Antibody Fv designs against ferredoxin

The target is ferredoxin: MKVTLIPERCIACGLCQTYSDLFDYHDNGIVKFYQDDQLLAKEVESQPEILEAIKNCPTRALLKD

The starting Fv, with its heavy chain (HC) and light chain (LC) each numbered sequentially: VH: QVQLVQSGAEVKKPGSSVKVSCKASGGSISSNIVSWVRQAPGQGLEWMGWIRAKVGVTNYAQKFQGRVIITADESSNTAYMELNSLKSEDTAVYYCAKQTLVKTRDSGSVTPVWLGIWGQGTMVTVSS VL: DIVLTQTPLSLPVSLGDQASISCRSSQSVVHSSGINSLHWYLQKPGQSPKLLIYKDSNRFSGVPDRFSGSGSGTDFTLKISRVEAEDLGVYFCSQLDSALHITFGAGTKLELK

This is the structural model for those sequences.
């Protein structure tokens, strides 16, 4: 499954990290992938906690294909 | 260090409005989530709403929907909370609180904490 | 919306006592991720609340190690191993839900006997 970030939609709420360690934040609170400051799309195994993070993002800053 | 300084105490009549200000120093008000929380005398904390001004998003507690307006002015680095149609039950201390981003030393991960830094509070008294 | 139930509402202590404060959430976050997002605040007399413990068990900067937080499912506990005078005040737990609403517990007043 390919997960894509849309940082410009992010409100720095911090909810996605409560679901999955895949997600982290820049020093301004905007979403990024854990241990990667530059990557905007990542191929990962489909996991329930990642799907929940995407579903519950209030501004749709997290997408799956 | 980030500090939040709020406007002074106010005495208001029922049916009027109040607008409380919250000015940040040492950080940007518009770049982080700013929340408003009130505390009636002798009572607990009650969330009113928050703003993420940079992306133009607000959210209000249902109890205050239609009466509260939360705004921010980037040029003055100040957030505002306006509460309309005041009642005696609105007598409370009103706090602003700014999001803090806490970095763990072990992993370098960042944790947003929405109510990380609090203003000193503004007493609003509504009396007839 | 989440409901946070704190017990006790009042906790009389002597200096040097161990104190334990409970917070129970009406909704569990354990089912989805196992990550607890409960925060603890201390409001000393005449002051604003201040962050004490974030994300269940992490001490905020400057918080003494006599404070510890723990939690499982819907049940969370704040412990103070040796109460000092500066620890007196009202303790609140707080959660942010998936609708981005903030909920507080009613508070626990830590006070001298």
């Amino acid at each position: 499954m390919k997960v894509t970030l849309i940082p410009e939609r992010c409100i720095a709420c911090g909810l996605c990290q409560t679901y999955s360690d895949l997600f982290d934040y820049h020093d301004n609170g905007i979403v990024k992938f854990y241990q990667d400051d530059q990557l905007l799309a990542k191929e990962v195994e489909s996991q329930p906690e990642i799907l929940e993070a995407i579903k519950n993002c209030p501004t749709r800053a997290l997408l799956k294909d | 260090q980030v500090q939040l300084v709020q406007s002074g105490a106010e005495v208001k009549k029922p049916g009027s409005s109040v607008k409380v200000s919250c000015k940040a120093s040492g950080g940007s008000i518009s770049s982080n989530i700013v929340s408003w929380v009130r505390q009636a005398p002798g009572q607990g904390l009650e969330w009113m709403g928050w703003i993420r001004a940079k992306v133009g998003v607000t959210n209000y507690a249902q109890k205050f929907q239609g009466r509260v307006i939360i705004t921010a002015d980037e040029s003055s680095n100040t957030a505002y909370m306006e509460l309309n149609s005041l009642k005696s039950e609105d007598t409370a201390v009103y706090y602003c609180a700014k999001q803090t981003l806490v970095k763990t030393r072990d992993s370098g991960s960042v944790t947003p904490v929405w109510l990380g830094i609090w203003g000193q509070g503004t007493m609003v008294t509504v009396s007839s | 919306d989440i409901v946070l139930t704190q017990t006790p509402l009042s906790l009389p202590v002597s200096l040097g006592d161990q104190a334990s404060i409970s917070c129970r959430s009406s909704q569990s976050v354990v089912h989805s991720s196992g990550i607890n997002s409960l925060h603890w605040y201390l409001q000393k007399p005449g002051q604003s609340p201040k962050l004490l413990i974030y994300k269940d068990s992490n001490r905020f900067s400057g918080v003494p190690d006599r404070f510890s937080g723990s939690g499982s499912g819907t049940d969370f506990t704040l412990k103070i191993s040796r109460v000092e005078a500066e620890d007196l005040g009202v303790y609140f737990c707080s959660q942010l839900d998936s609708a981005l609403h903030i909920t507080f517990g009613a508070g626990t007043k830590l006070e001298l006997k």

Every structure and every change in binding here comes from computation, and none has been measured.

1. We begin with HC S109R, in CDR-H3, and predicted affinity is compromised relative to the starting design. HC Ser109 only grazes the target's Gln17, Asp24 and Tyr34. An arginine might seem a natural partner for that aspartate, but the variant has no reliable pose, so we have no new contacts to explain the loss. The starting design remains the incumbent, our best so far.

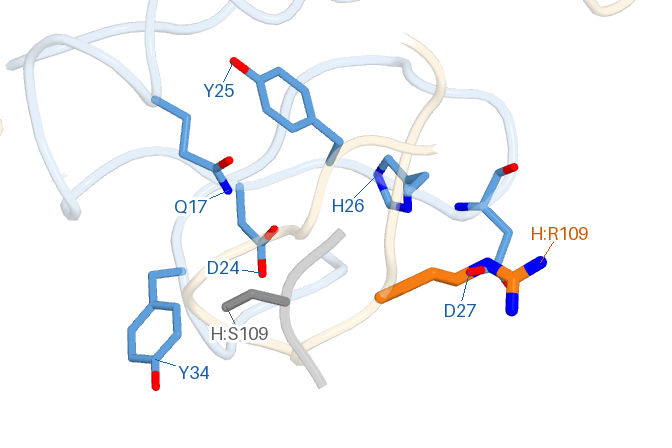
HC S109R laid onto the starting pose near target Gln17, Asp24 and Tyr34, with the old side chain gray, the new one orange and target residues blue. These views use one predicted model apiece and draw its polar contacts as dashes; a bond that most other predictions lack is treated as absent in the text.

2. Now we take HC S109R together with LC S33K, in CDR-L1. Against the incumbent, the computed outcome is positive for binding. HC Arg109 hydrogen-bonds to the target backbone at Asp21 and Phe23 and packs against Asp21, Asp24 and Tyr34. LC Ser33 only brushes the target's Tyr19, whereas the lysine reaches lightly along Thr18 to Asp21 and to Glu49. Both mutations bring positive charge to an acidic surface, which plausibly helps. But the arginine alone is unfavorable and we have not seen the lysine alone, so the credit goes to the pair, and both are carried forward.

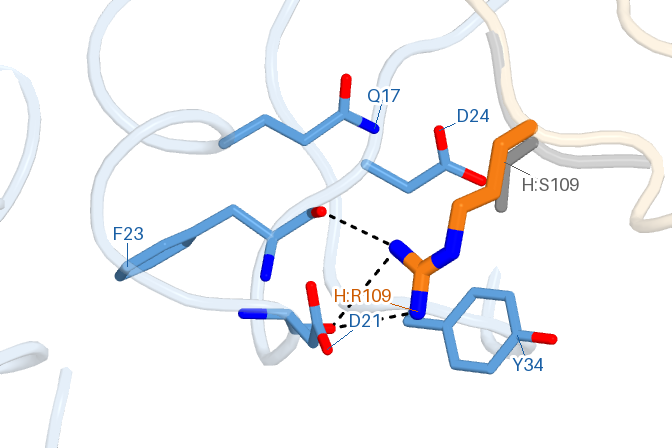
HC S109R with target Gln17, Asp21, Phe23, Asp24 and Tyr34.

3. The next design combines HC V57A, in CDR-H2, with LC K33N, and it is predicted to bind far less tightly than the incumbent. HC Val57 packs against the target's Ile11, and LC Lys33 lies close to its Asp21 and Glu49. The variant cannot be placed with confidence. Shrinking the valine may cost a hydrophobic contact, and the asparagine gives up a potentially useful charge, but we cannot separate those effects. Neither mutation is kept.

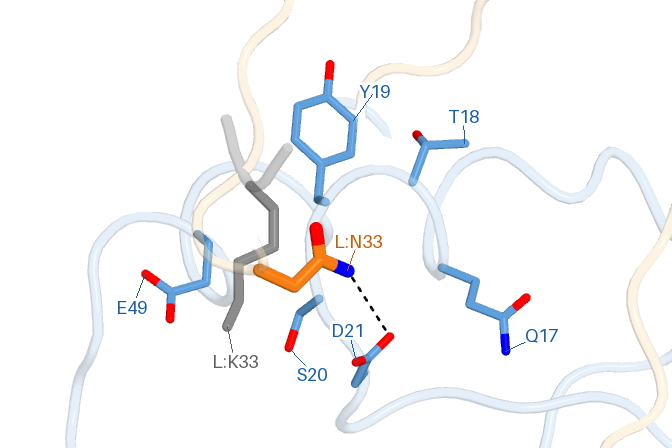
LC K33N with target Gln17, Thr18, Tyr19, Asp21 and Glu49.

4. Here we have two CDR-H3 mutations, HC L101H and HC R109F. Relative to the incumbent, they seem in the model to disfavor complex formation. HC Leu101 packs on the target's Asp27, Asn28 and Gly29, and histidine keeps only Asn28 and Gly29. HC Phe109 still lies against Asp21, Asp24 and Tyr34, and adds Gln17, but its ring cannot make the arginine's hydrogen bonds to the target backbone. Losing those bonds and the charge is a reasonable explanation, although the histidine may share the blame. The incumbent stays.

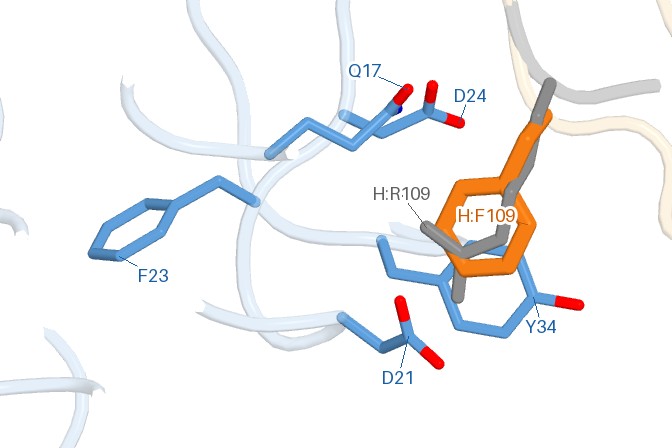
HC R109F with target Gln17, Asp21, Phe23, Asp24 and Tyr34.

5. With HC R109E on its own, predicted affinity is severely compromised. The arginine donates hydrogen bonds to the target backbone while sitting beside Asp21 and Asp24. A glutamate side chain cannot donate those bonds, and it would bring negative charge up to the target's carboxylates. Repulsion is a likely cause, though with no trustworthy pose we can only infer it. We keep the arginine.

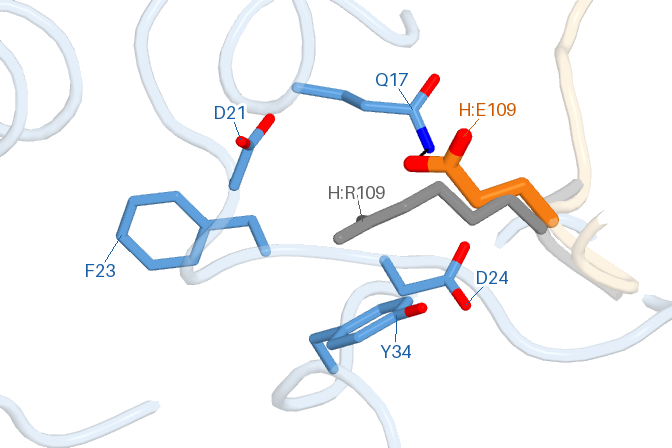
HC R109E with target Gln17, Asp21, Phe23, Asp24 and Tyr34.

6. We move along CDR-H3 to HC P112I, and the computed result is a gain in binding over the incumbent. The proline rests on the target's Gly14 and Tyr25. Isoleucine holds both and extends to Ala12, Cys13 and Gly29. Glycines and an alanine leave room on the target's surface, and a branched hydrophobic side chain probably fills it more completely than the compact proline ring. The gain comes even though HC Val55 loses its packing on the target's Ile11 and HC Leu101 loses its packing on Asn28. This design becomes the incumbent.

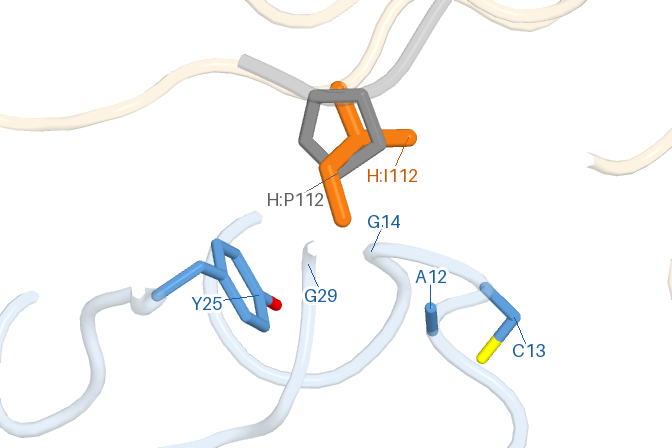
HC P112I with target Ala12, Cys13, Gly14, Tyr25 and Gly29.

7. Next is HC L101F, a variant predicted to bind more tightly than the incumbent. By now the leucine only skims the target from His26 to Gly29, whereas phenylalanine packs against Asp27, Asn28 and Gly29. A broad, nonpolar ring may simply cover this turn better. Elsewhere, HC Trp50 and HC Val55 gain packing on the target's Ile11, while LC Lys55 loses its hydrogen bond to Gln17, so the effect need not be purely local. The phenylalanine joins the incumbent.

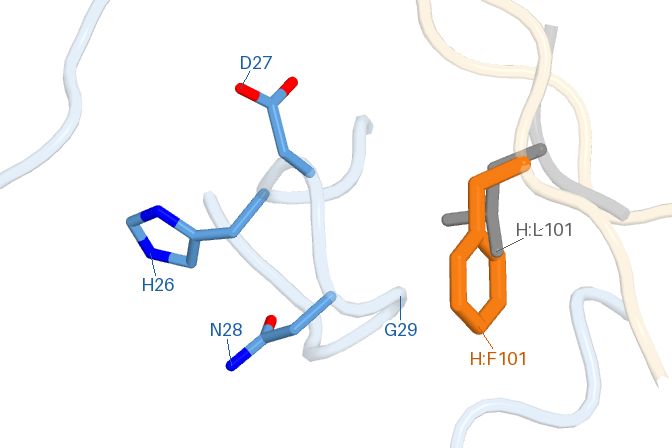
HC L101F with target His26, Asp27, Asn28 and Gly29.

8. In CDR-H2, HC R52F appears to leave modelled complex formation about where the incumbent has it. The arginine both packs on the target's Ile11 and hydrogen-bonds to its backbone. Phenylalanine keeps the packing and gives up the bond, while HC Ile33 picks up a contact with the target's Cys13. Either the bond contributes little or the new packing makes up for it. The arginine stays.

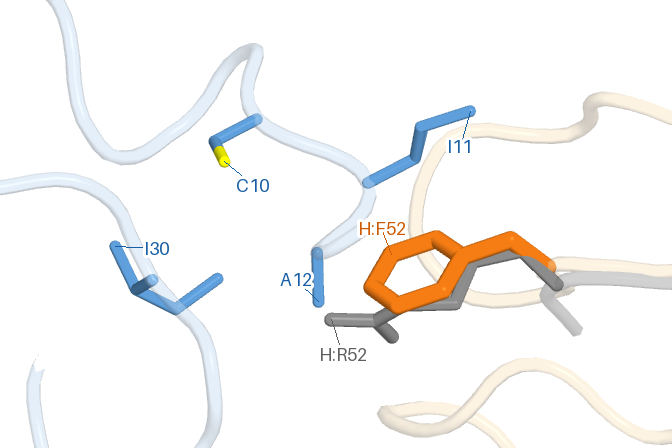
HC R52F with target Cys10, Ile11, Ala12 and Ile30.

9. For LC N36S, in CDR-L1, predicted affinity is essentially unaltered. Neither asparagine nor serine makes a lasting contact with the target, so it is unsurprising that trading one small polar side chain for another does little. The mutation is not kept.

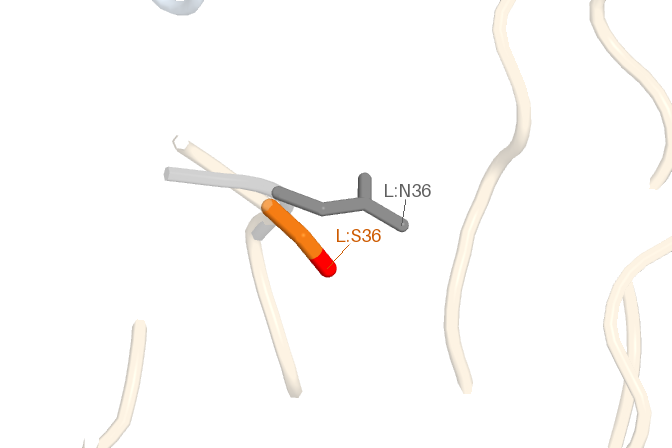
LC N36S, with no target residue close enough to draw.

10. Now we pair HC V57L with LC H31G, in CDR-L1, and against the incumbent the computed outcome is flat. HC Val57 at this stage only grazes the target's Ile11, and leucine packs against it. However, HC Trp50 and HC Val55 lose their packing on Ile11, and HC Arg52 loses its hydrogen bond there. LC His31 packs on the target's helical residues Tyr19 and Glu52, whereas glycine just brushes Thr18 and Tyr19. Next door, LC Ser32 gains a hydrogen bond to the Tyr19 backbone. Gains and losses may be cancelling, and we take neither mutation.

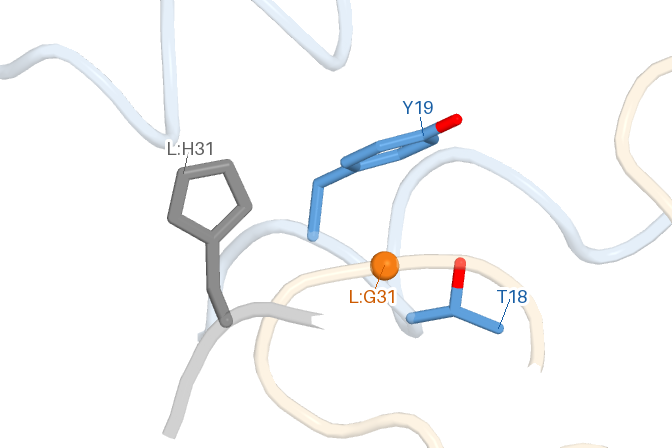
LC H31G with target Thr18 and Tyr19, the old binder laid onto the new pose.

11. Taken alone, LC H31G is predicted to bind about as tightly as the incumbent. Again the packing on the target's Tyr19 and Glu52 gives way to a light touch on Thr18 and Tyr19. Removing a whole side chain at no clear cost suggests that this contact contributes little. It also suggests that HC V57L is not hiding a large benefit in the previous design. The incumbent keeps its histidine.

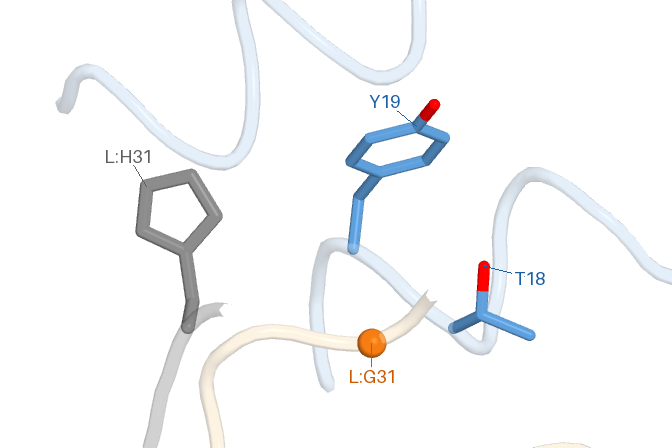
LC H31G as a single mutation, with target Thr18 and Tyr19 and the old binder laid onto the new pose.

12. Back in CDR-H3, HC T111S seems to leave predicted complex formation unaffected. Threonine and serine both make only glancing contact with the target's Gln17, so the threonine's methyl group probably does little. LC Lys55 regains its hydrogen bond to Gln17, with no evident benefit. The incumbent stands.

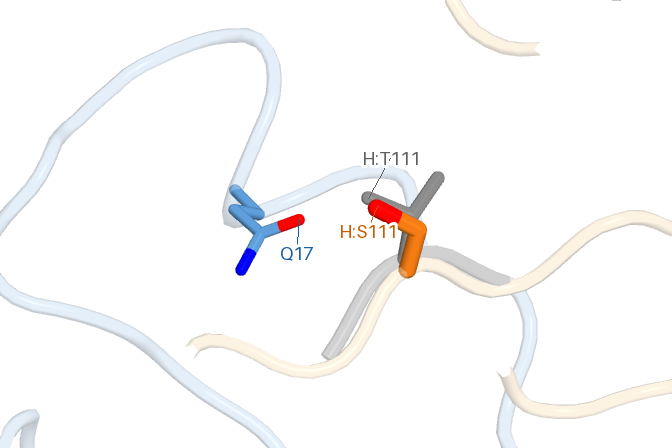
HC T111S with target Gln17.

13. With LC D97N, in CDR-L3, predicted affinity is much the same as the incumbent's. Both side chains only just reach the target's Leu15. HC Ile33 gains packing on the target's Ile11, and LC Lys33 on its Asp21. We might expect removing a negative charge to help against an acidic target, but this one is apparently too peripheral to matter. We leave the aspartate in place.

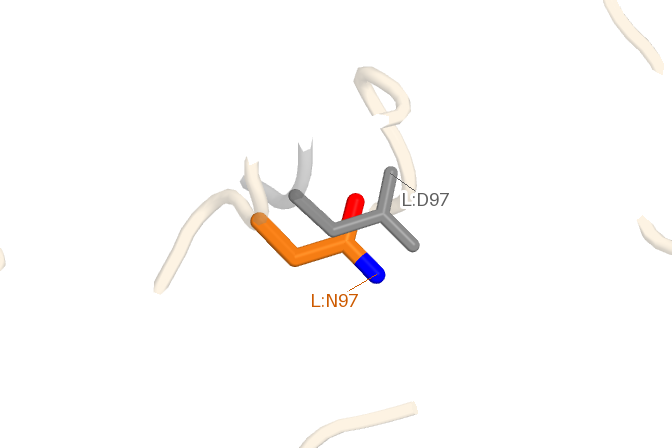
LC D97N, with no target residue near enough to be shown.

14. For HC V55H, in CDR-H2, the calculation gives no clear change in binding against the incumbent. Valine packs on the target's Ile11, and so does histidine. The position seems to tolerate either shape as long as something rests on that isoleucine. The valine stays.

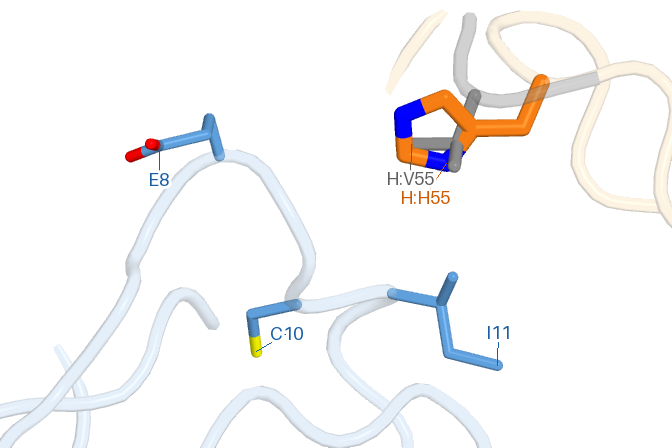
HC V55H with target Glu8, Cys10 and Ile11.

15. We turn to HC K103R, in CDR-H3, and this variant is expected to bind about as tightly as the incumbent. The lysine is only loosely in touch with the target's Asp27, while arginine forms a salt bridge with it. Why no gain? The charge is the same as before, and a salt bridge near solvent often does little more than repay the cost of shedding water, which may be the case here. The mutation is not carried forward.

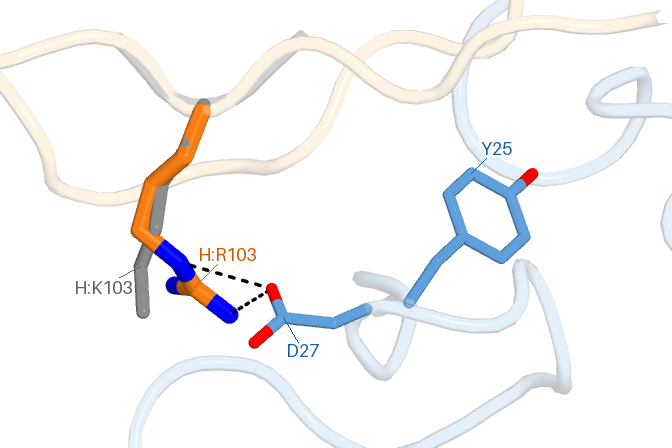
HC K103R with target Tyr25 and Asp27.

The best design overall is therefore design 7, carrying HC L101F, HC S109R, HC P112I and LC S33K. It is predicted to bind far better than the starting Fv, with a confidently modelled interface.

Its sequence is: VH: QVQLVQSGAEVKKPGSSVKVSCKASGGSISSNIVSWVRQAPGQGLEWMGWIRAKVGVTNYAQKFQGRVIITADESSNTAYMELNSLKSEDTAVYYCAKQTFVKTRDSGRVTIVWLGIWGQGTMVTVSS VL: DIVLTQTPLSLPVSLGDQASISCRSSQSVVHSKGINSLHWYLQKPGQSPKLLIYKDSNRFSGVPDRFSGSGSGTDFTLKISRVEAEDLGVYFCSQLDSALHITFGAGTKLELK

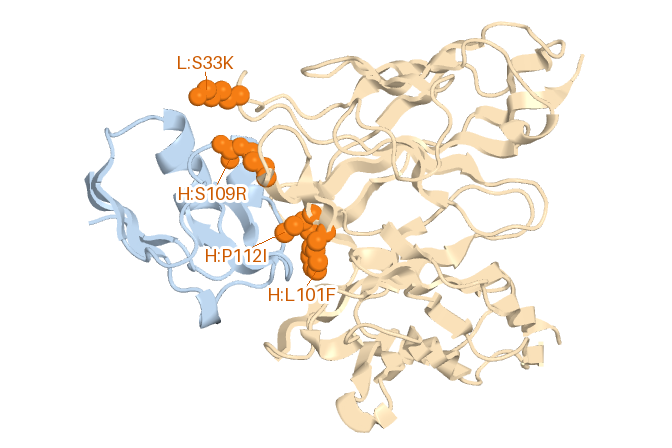
The whole final complex, with the target pale blue, the binder pale orange and the side chains that differ from the start as orange spheres.

So what does this ferredoxin want from a binder? The predictions favor an interface carried mainly by CDR-H3. They favor a branched hydrophobic side chain at HC 112, between the target's Ala12 to Gly14 loop and its Tyr25 and Gly29, and a nonpolar aromatic ring at HC 101, over Asp27 to Gly29. At the acidic patch around Asp21 and Asp24, they favor arginine at HC 109, bonding to the target backbone, in company with lysine at LC 33.

Several other contacts support these in the model, although their importance is untested. HC Gln99 and HC Trp114 hydrogen-bond to the target backbone at Ala12 and Cys13. The backbone of HC Val110 bonds to Gln17 and Asp24, and that of HC Ser107 to Tyr34. LC Leu100 packs on Cys13, Leu15 and Pro58. Around the target's Ile11, CDR-H2 supplies packing and tolerates the alternatives tried at HC 52 and HC 55.

Above all, the predictions argue against negative charge at HC 109, and against shrinking HC 57 while removing the charge at LC 33. They also disfavor the HC 109 arginine without its lysine partner, and the pairing of histidine at HC 101 with phenylalanine at HC 109. At the edges, an added salt bridge or a conservative polar swap brings no clear predicted gain.